Nanobody design against molybdopterin molybdenumtransferase

A loop tyrosine lying between two pairs of acidic residues is the most distinctive feature of this site on molybdopterin molybdenumtransferase from an Actinomycetota bacterium. The sequence used may be just one domain of the protein, and the binder is a nanobody (VHH) of 121 residues.

Target sequence: MIKNLFRIKIQAKAAQDYKHREGRTDFIRVVLEKTDSGYYFKPTGMQGSGILTSMAEADGLAVFPEDTSTIYKEETVDIYLLRQ

Starting nanobody: QVQLVESGGGSVQAGGSLRLSCAASGVTSVIKRLGWFRQAPGKQREFVAAISTDDGSTYYADSVKGRFTITRDNAKNTMYLQMDSLKPEDTAVYYCNARALLPSGTAPEYWGQGTQVTVSS

Modelled complex:
């Protein structure tokens, strides 16, 4: 078998409801927020003020599955970390 | 086209256990993910757990990790939520949820009617 090519994967909860185009798996750039109860994620570029979101370096890629039209607030998804 | 029926709710004392069942019927071959959500009075519905029908991957809210276990019986089109070490804050109506992917590319969702779980201190 080939050598391990996996990046570090964690789970994080959605900070809000997020809509998703179903029919394909999307890897969405997100920032992570650490809380007492674990990590929350927010997609980059979500807010009307692009400065806060577009200036934030993405921490990972959230997996939005092809079978999902909505990721609900508090729902756990897989995050592939982009930074160590 | 997909119907979901929950069962297994009831009342228990804190520290007790319950097992919820969700039976799926209809065109169940399109179901890609089954899950549980819950809603306590005066609160928003929150995610509890989910299981993928493709590879069996499971997902849990942090508040239930280590206490709840989601499993599925493929032959019976039934999903289970084993709830152990129950706490009063687990009191809620629990809803079964199915996410499907149709050949058209549409991903409809289906919901059950809910089953009450009450945990007394």
């Amino acid at each position: 078998m080939i050598k391990n090519l996996f990046r570090i994967k964690i789970q994080a909860k959605a900070a809000q409801d997020y809509k998703h185009r179903e029919g394909r798996t999307d890897f969405i750039r997100v920032v992570l927020e650490k809380t007492d109860s674990g990590y929350y994620f927010k997609p980059t570029g979500m807010q009307g003020s692009g400065i806060l979101t577009s200036m934030a370096e993405a921490d990972g890629l959230a997996v939005f599955p092809e079978d999902t039209s909505t990721i609900y607030k508090e729902e756990t998804v897989d995050i592939y970390l982009l930074r160590q | 086209q997909v119907q979901l029926v929950e069962s297994g709710g009831g009342s228990v004392q804190a520290g007790g256990s319950l097992r919820l069942s969700c039976a799926a019927s209809g065109v169940t071959s399109v179901i890609k993910r089954l899950g549980w959500f819950r809603q306590a009075p005066g609160k928003q519905r929150e995610f509890v757990a989910a299981i993928s029908t493709d590879d069996g991957s499971t997902y849990y809210a942090d508040s239930v990790k280590g206490r709840f276990t989601i499993t599925r019986d493929n032959a019976k089109n039934t999903m289970y939520l084993q709830m152990d070490s129950l706490k009063p804050e687990d009191t809620a109506v629990y809803y079964c949820n199915a996410r499907a992917l149709l050949p058209s590319g549409t991903a409809p969702e289906y919901w059950g009617q809910g089953t009450q779980v009450t945990v007394s201190s």

The structures and binding outcomes here are all predictions, with no experimental measurements behind them. Residues are numbered sequentially along each chain rather than by an antibody scheme. Each mutant is made from and compared with the working design, the best one so far. At first that is the starting nanobody, which has no reliable placement on the target.

The first mutant is R33->P + L101->M, and its predicted binding is weaker than that of the working design. It puts a rigid proline in place of a CDR1 arginine and swaps one hydrophobic side chain for another in CDR3. Neither nanobody is placed reliably, so contacts cannot explain the result, and both changes are dropped.

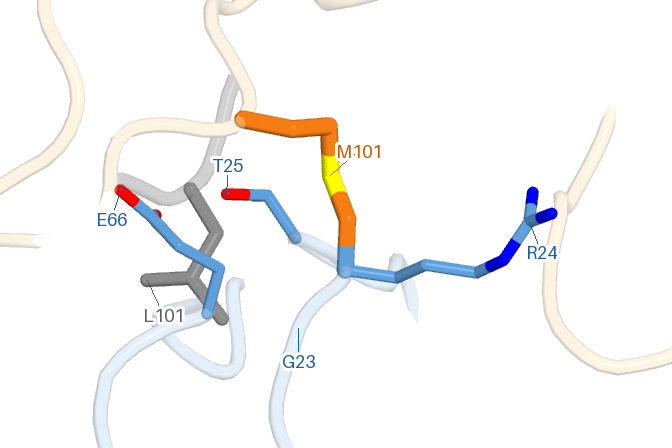
L101->M with target G23, R24, T25 and E66, the old binder overlaid on the new pose; the old side chain is gray, the new one orange and target residues blue. Here and below, any dashes link polar atoms that lie close in one sampled model; the discussion ignores those that don't recur across predictions.

With the single change R33->A, the predicted outcome for binding is a decline. Trimming this CDR1 side chain to a methyl group removes its charge and reach. The arginine seems useful, but without a dependable pose no partner can be assigned to it. R33 stays.

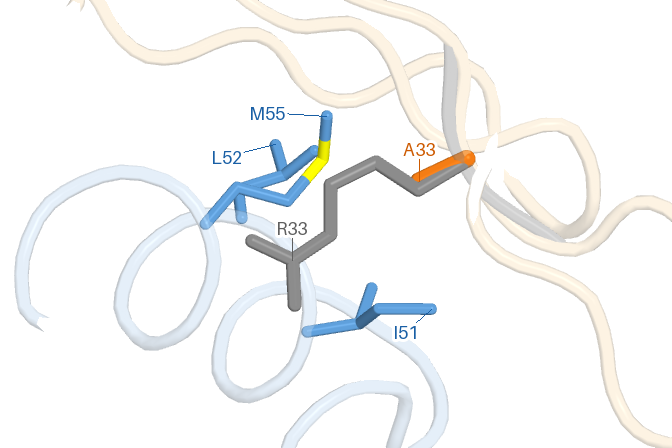
R33->A with target I51, L52 and M55, the old binder overlaid on the new pose.

Versus the working design, S52->D + Y59->D is predicted to bind far better, and a credible complex appears. Both changes lie in CDR2. Binder D59 forms a salt bridge with target K13, rests against target T76 and hydrogen-bonds to that threonine's side chain and backbone. Binder D52 makes no consistent contact, though this pair alone cannot apportion the credit. Both changes enter the working design.

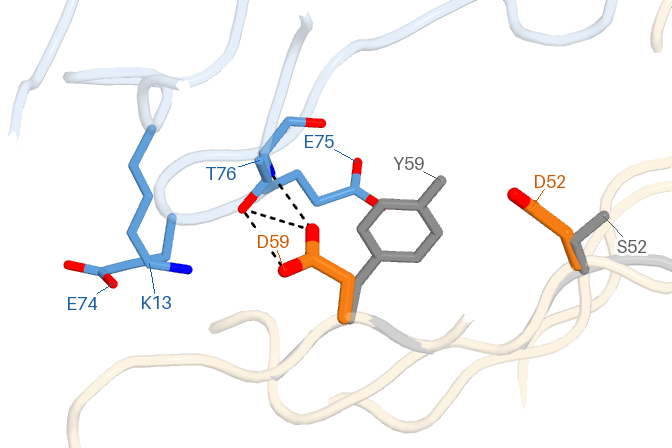
S52->D and Y59->D with target K13, E74, E75 and T76, the old binder overlaid on the new pose.

The next mutant is D59->Y, and its computed binding is far weaker. Tyrosine still lies against target T76 but loses the hydrogen bonds and the salt bridge, while binder D62 pairs with target K13 instead. Since D52 is still present, this reversal isolates the value of D59, which is kept.

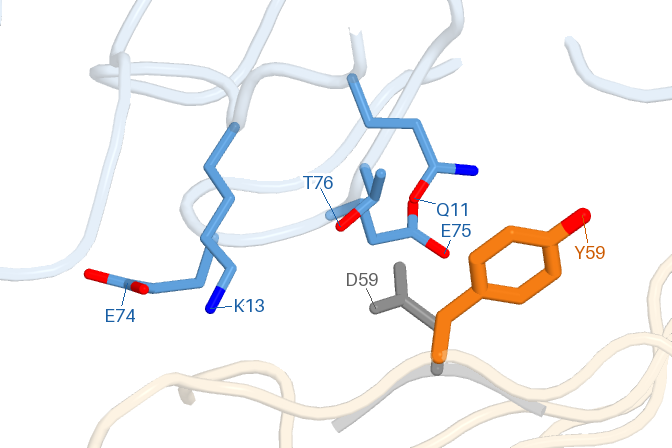
D59->Y with target Q11, K13, E74, E75 and T76.

When the binder receives D59->P + L101->E, the predicted outcome is a steep decline, with no reliable pose. Proline cannot supply the carboxylate that engages target K13 and T76. In CDR3, glutamate replaces a leucine resting on target D67 and might be repelled there. Either change could be responsible, and neither is kept.

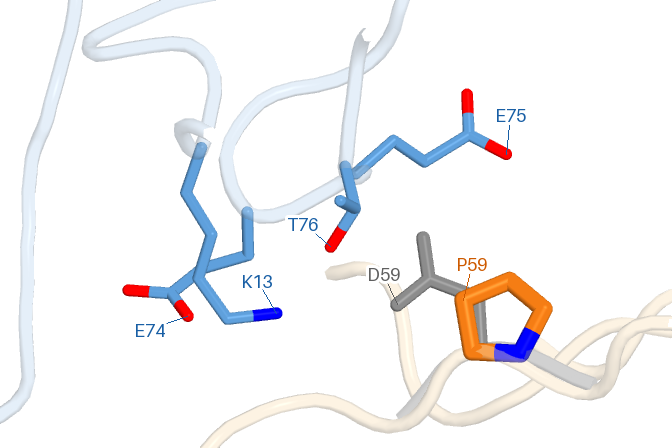
D59->P overlaid on the earlier pose, with target K13, E74, E75 and T76.

Compared with the working design, A107->G is expected to bind worse. The CDR3 alanine sits against target E22 and D67, whereas glycine only grazes target S69. Removing the methyl group probably costs packing and may loosen the loop, so A107 stays.

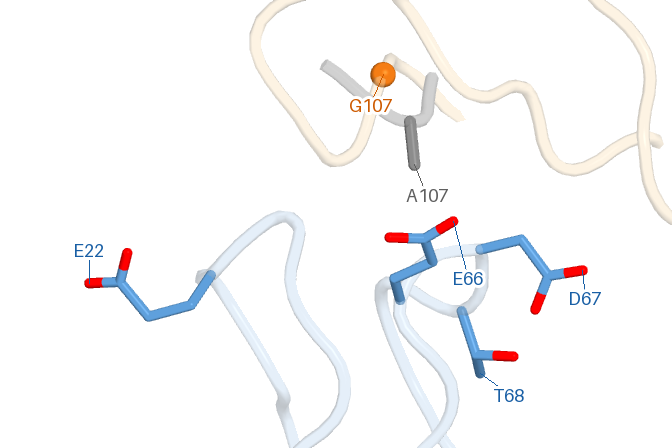
A107->G with target E22, E66, D67 and T68.

For the D59->E mutant, modelled binding is far weaker than that of the working design. Glutamate preserves the charge and the contacts with target T76, but it loses target K13 to binder D62 and comes close to the like-charged target E75. One extra methylene apparently misplaces the carboxylate, suggesting that length matters here as well as charge. Aspartate remains.

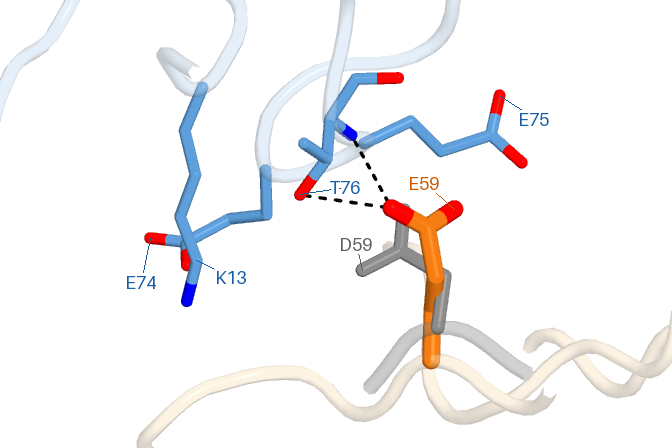
D59->E with target K13, E74, E75 and T76.

The change G105->R is made in CDR3, and the predicted outcome is an improvement. Like the glycine, arginine only brushes target E22 and G23, while binder D59 now lies near the negative charge of target E75. These contacts do not explain the gain, though a positive side chain may generally suit so acidic a surface. R105 is carried forward.

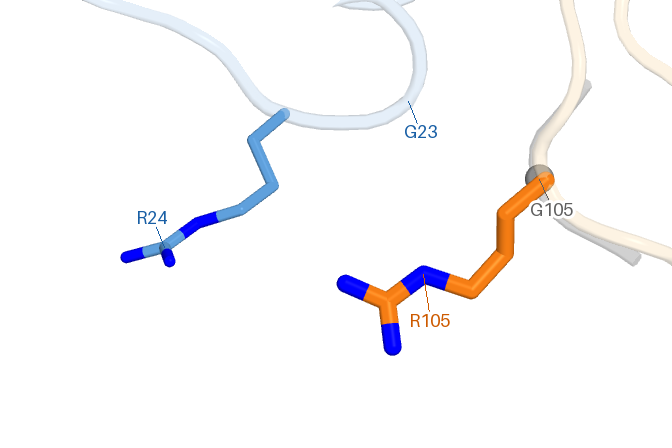
G105->R with target G23 and R24.

Against this working design, L101->Y is predicted to bind better. Both side chains lie against target E66 and D67, but a broad ring with a polar tip may fit this loop better than leucine. Elsewhere, binder R105 gains a hydrogen bond to the backbone of target G23, binder D59 is no longer close to target E75, and binder A107 loses contact with target D67. Part of the benefit may therefore be indirect. Y101 joins the working design.

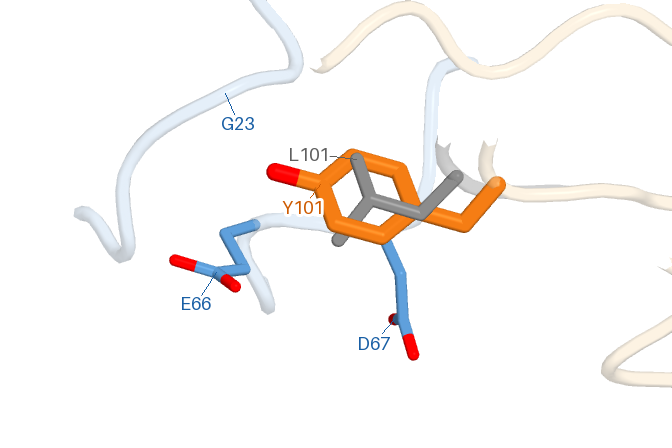
L101->Y with target G23, E66 and D67.

The mutant assessed next is E109->W, and its predicted binding is far weaker. This CDR3 glutamate lies against target Y72 and hydrogen-bonds to it, while the tryptophan version has no dependable placement. The bulky indole cannot accept a hydrogen bond as a carboxylate does, and it may also crowd the tyrosine. E109 is retained.

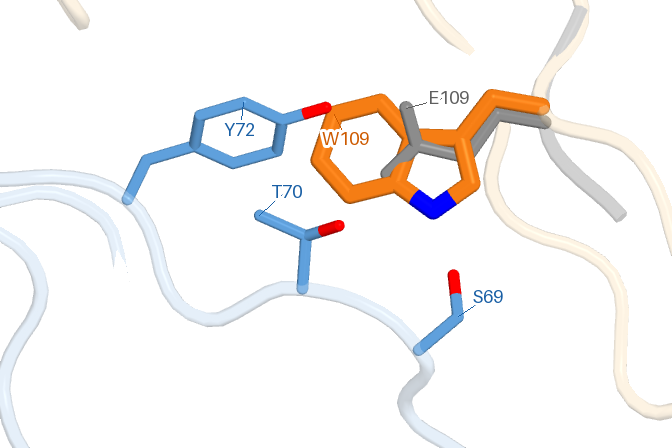
E109->W overlaid on the earlier pose, with target S69, T70 and Y72.

With the change Y101->D, the computed outcome is a large decline. Aspartate still touches target D67 but sets one negative charge beside another, and the contact with target E66 goes. Binder R105 also loses its hydrogen bond to target G23, and binder A107 its contact with target E22. Repulsion and the missing ring plausibly unsettle CDR3, and Y101 stays.

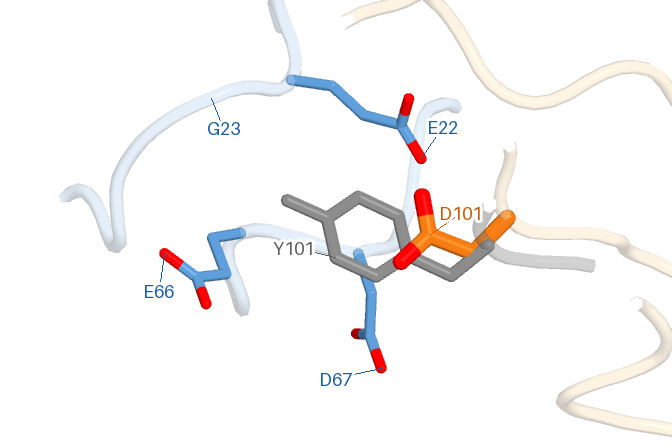
Y101->D with target E22, G23, E66 and D67.

Versus the working design, R33->Y is predicted to bind far worse. The CDR1 arginine now has an identifiable role, a salt bridge with target E75, and the mutant cannot be placed with confidence. Loss of the positive charge is a likely cause, consistent with the earlier alanine and proline mutants. R33 is kept.

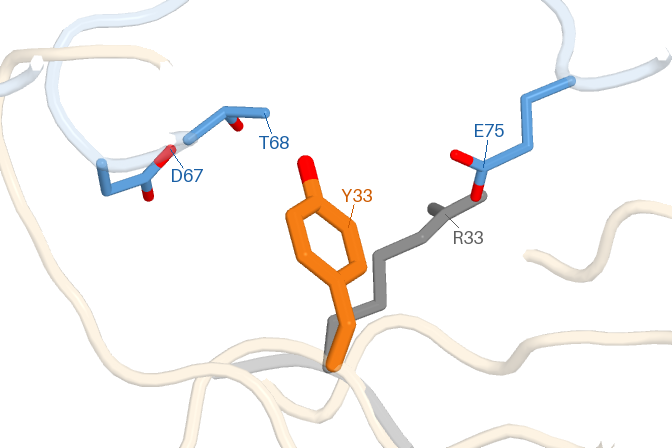
R33->Y overlaid on the earlier pose, with target D67, T68 and E75.

For D59->S + Y101->H, expected binding is far weaker than that of the working design. Serine keeps the hydrogen bonds to target T76 but loses the packing there, and the salt bridge with target K13 passes to binder D62. Histidine still meets target E66 and D67, while binder A107 loses its backbone hydrogen bond to target S69. The result fits the other replacements of D59, but histidine's share is unknown. Both changes are dropped.

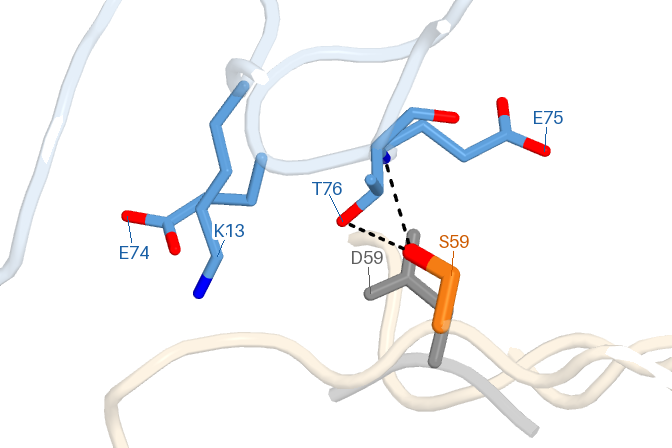
D59->S with target K13, E74, E75 and T76.

When the binder receives R105->Y, the predicted outcome is essentially unchanged binding. Arginine rests on target G23 and hydrogen-bonds to its backbone, whereas tyrosine only skims target E22 and G23. Neither that bond nor the positive charge seems essential, so the earlier gain may come from replacing a flexible glycine with a larger residue. The working design keeps R105.

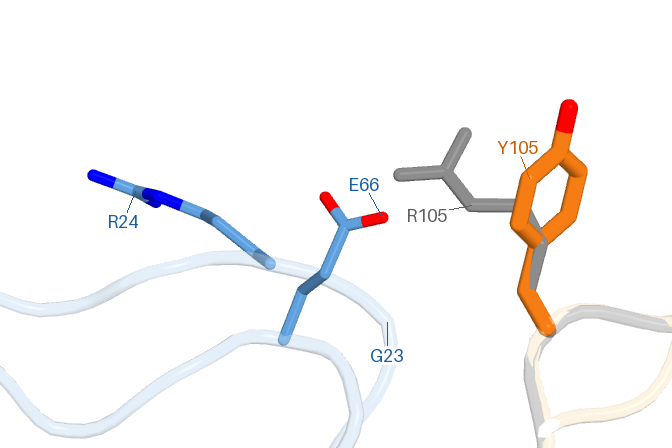
R105->Y with target G23, R24 and E66.

Relative to the working design, D59->Y + R99->N is modelled to bind far worse and has no trustworthy pose. Along with the CDR2 aspartate, it removes a CDR3 arginine that lies against target Y72 and forms a salt bridge with target E75. D59->Y has already been costly alone, so the effect of asparagine cannot be separated out. Neither change is kept.

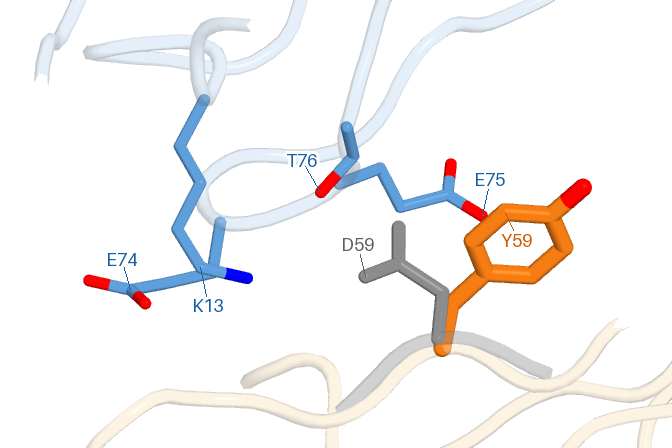
D59->Y overlaid on the earlier pose, with target K13, E74, E75 and T76.

The next mutant is D59->Y + Y101->L, and its predicted binding is far weaker, with no reliable placement. It restores two starting residues, removing the carboxylate at target K13 and the ring at target E66 and D67. Each was favored in a single-change comparison, so both losses may contribute. D59 and Y101 remain.

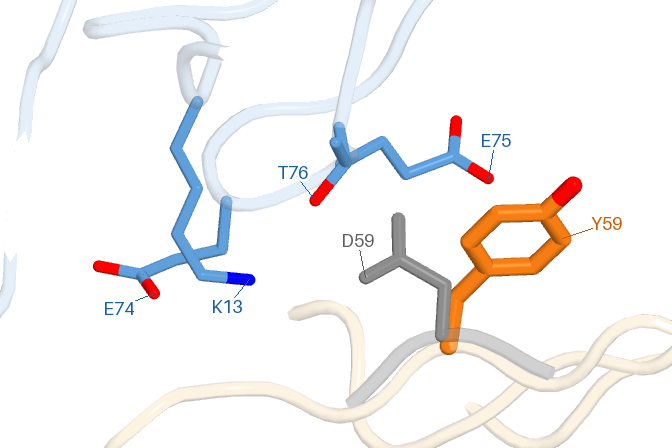
D59->Y superimposed on the earlier pose, beside target K13, E74, E75 and T76.

The change R99->Y is made alone, and the computed outcome is a sharp decline that leaves the pose uncertain. Tyrosine could in principle stack against target Y72, but it cannot replace the salt bridge with target E75. This suggests that the position needs arginine's charge and flexible reach, and R99 stays.

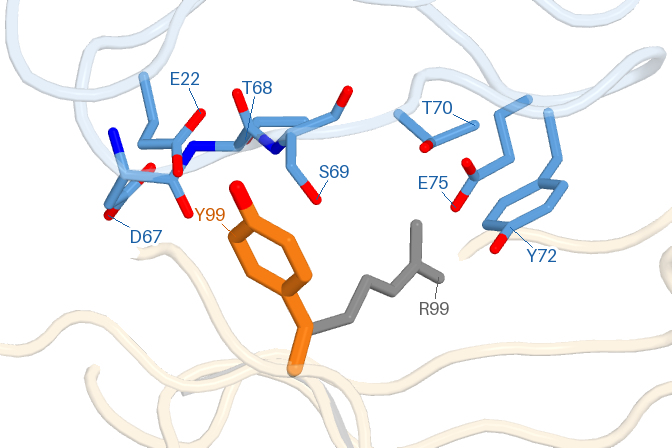
R99->Y overlaid on the earlier pose, with target residues including D67, Y72 and E75.

Versus the working design, D59->Y + T106->S is predicted to bind far worse, and no convincing complex forms. Binder T106 in CDR3 has only a glancing contact with target E22, and serine is just a methyl group smaller. Losing the aspartate's bonds to target K13 and T76 is the likelier cause, although T106->S is not tested alone. Both changes are discarded.

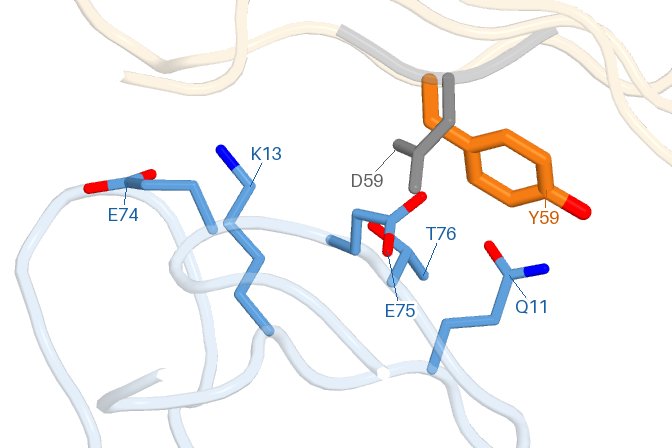
D59->Y with target Q11, K13, E74, E75 and T76.

The best design overall carries S52->D + Y59->D + L101->Y + G105->R. It is predicted to bind far better than the starting nanobody, and its interface is modelled with confidence.

Final nanobody: QVQLVESGGGSVQAGGSLRLSCAASGVTSVIKRLGWFRQAPGKQREFVAAIDTDDGSTDYADSVKGRFTITRDNAKNTMYLQMDSLKPEDTAVYYCNARAYLPSRTAPEYWGQGTQVTVSS

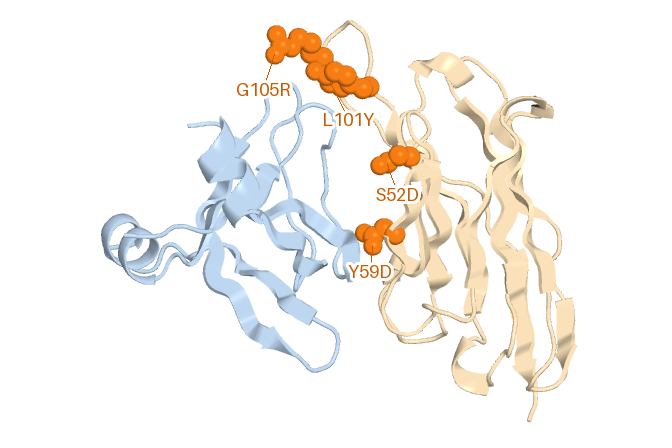
The whole final complex, with the target pale blue, the binder pale orange and the side chains that differ from the start as orange spheres.

On this target, the predictions favor precisely placed charges. Binder position 59 wants aspartate, which engages target K13 and T76 together. Arginines at binder positions 33 and 99 pair with target E75, and target Y72 is held by binder R99 and a hydrogen-bonding glutamate at 109. The binder's framework adds contacts that no mutant tests: F37 meets target Y72, F47 meets target E74 and E75, and Y60 through D62 reach target K13, S37, Y40 and E74. Binder D52 is carried along without evidence of a benefit of its own.

Along the rest of CDR3, the predictions favor tyrosine at 101 against target E66 and D67, and alanine at 107, which sits against target E22 and T68 and bonds through its backbone to target S69. Binder position 105 takes arginine or tyrosine about equally. The things to avoid in the binder are glycine at 105 or 107, a negative charge at 101, aromatic rings in place of the charged residues at 33, 59, 99 and 109, and even the small step from aspartate to glutamate at 59.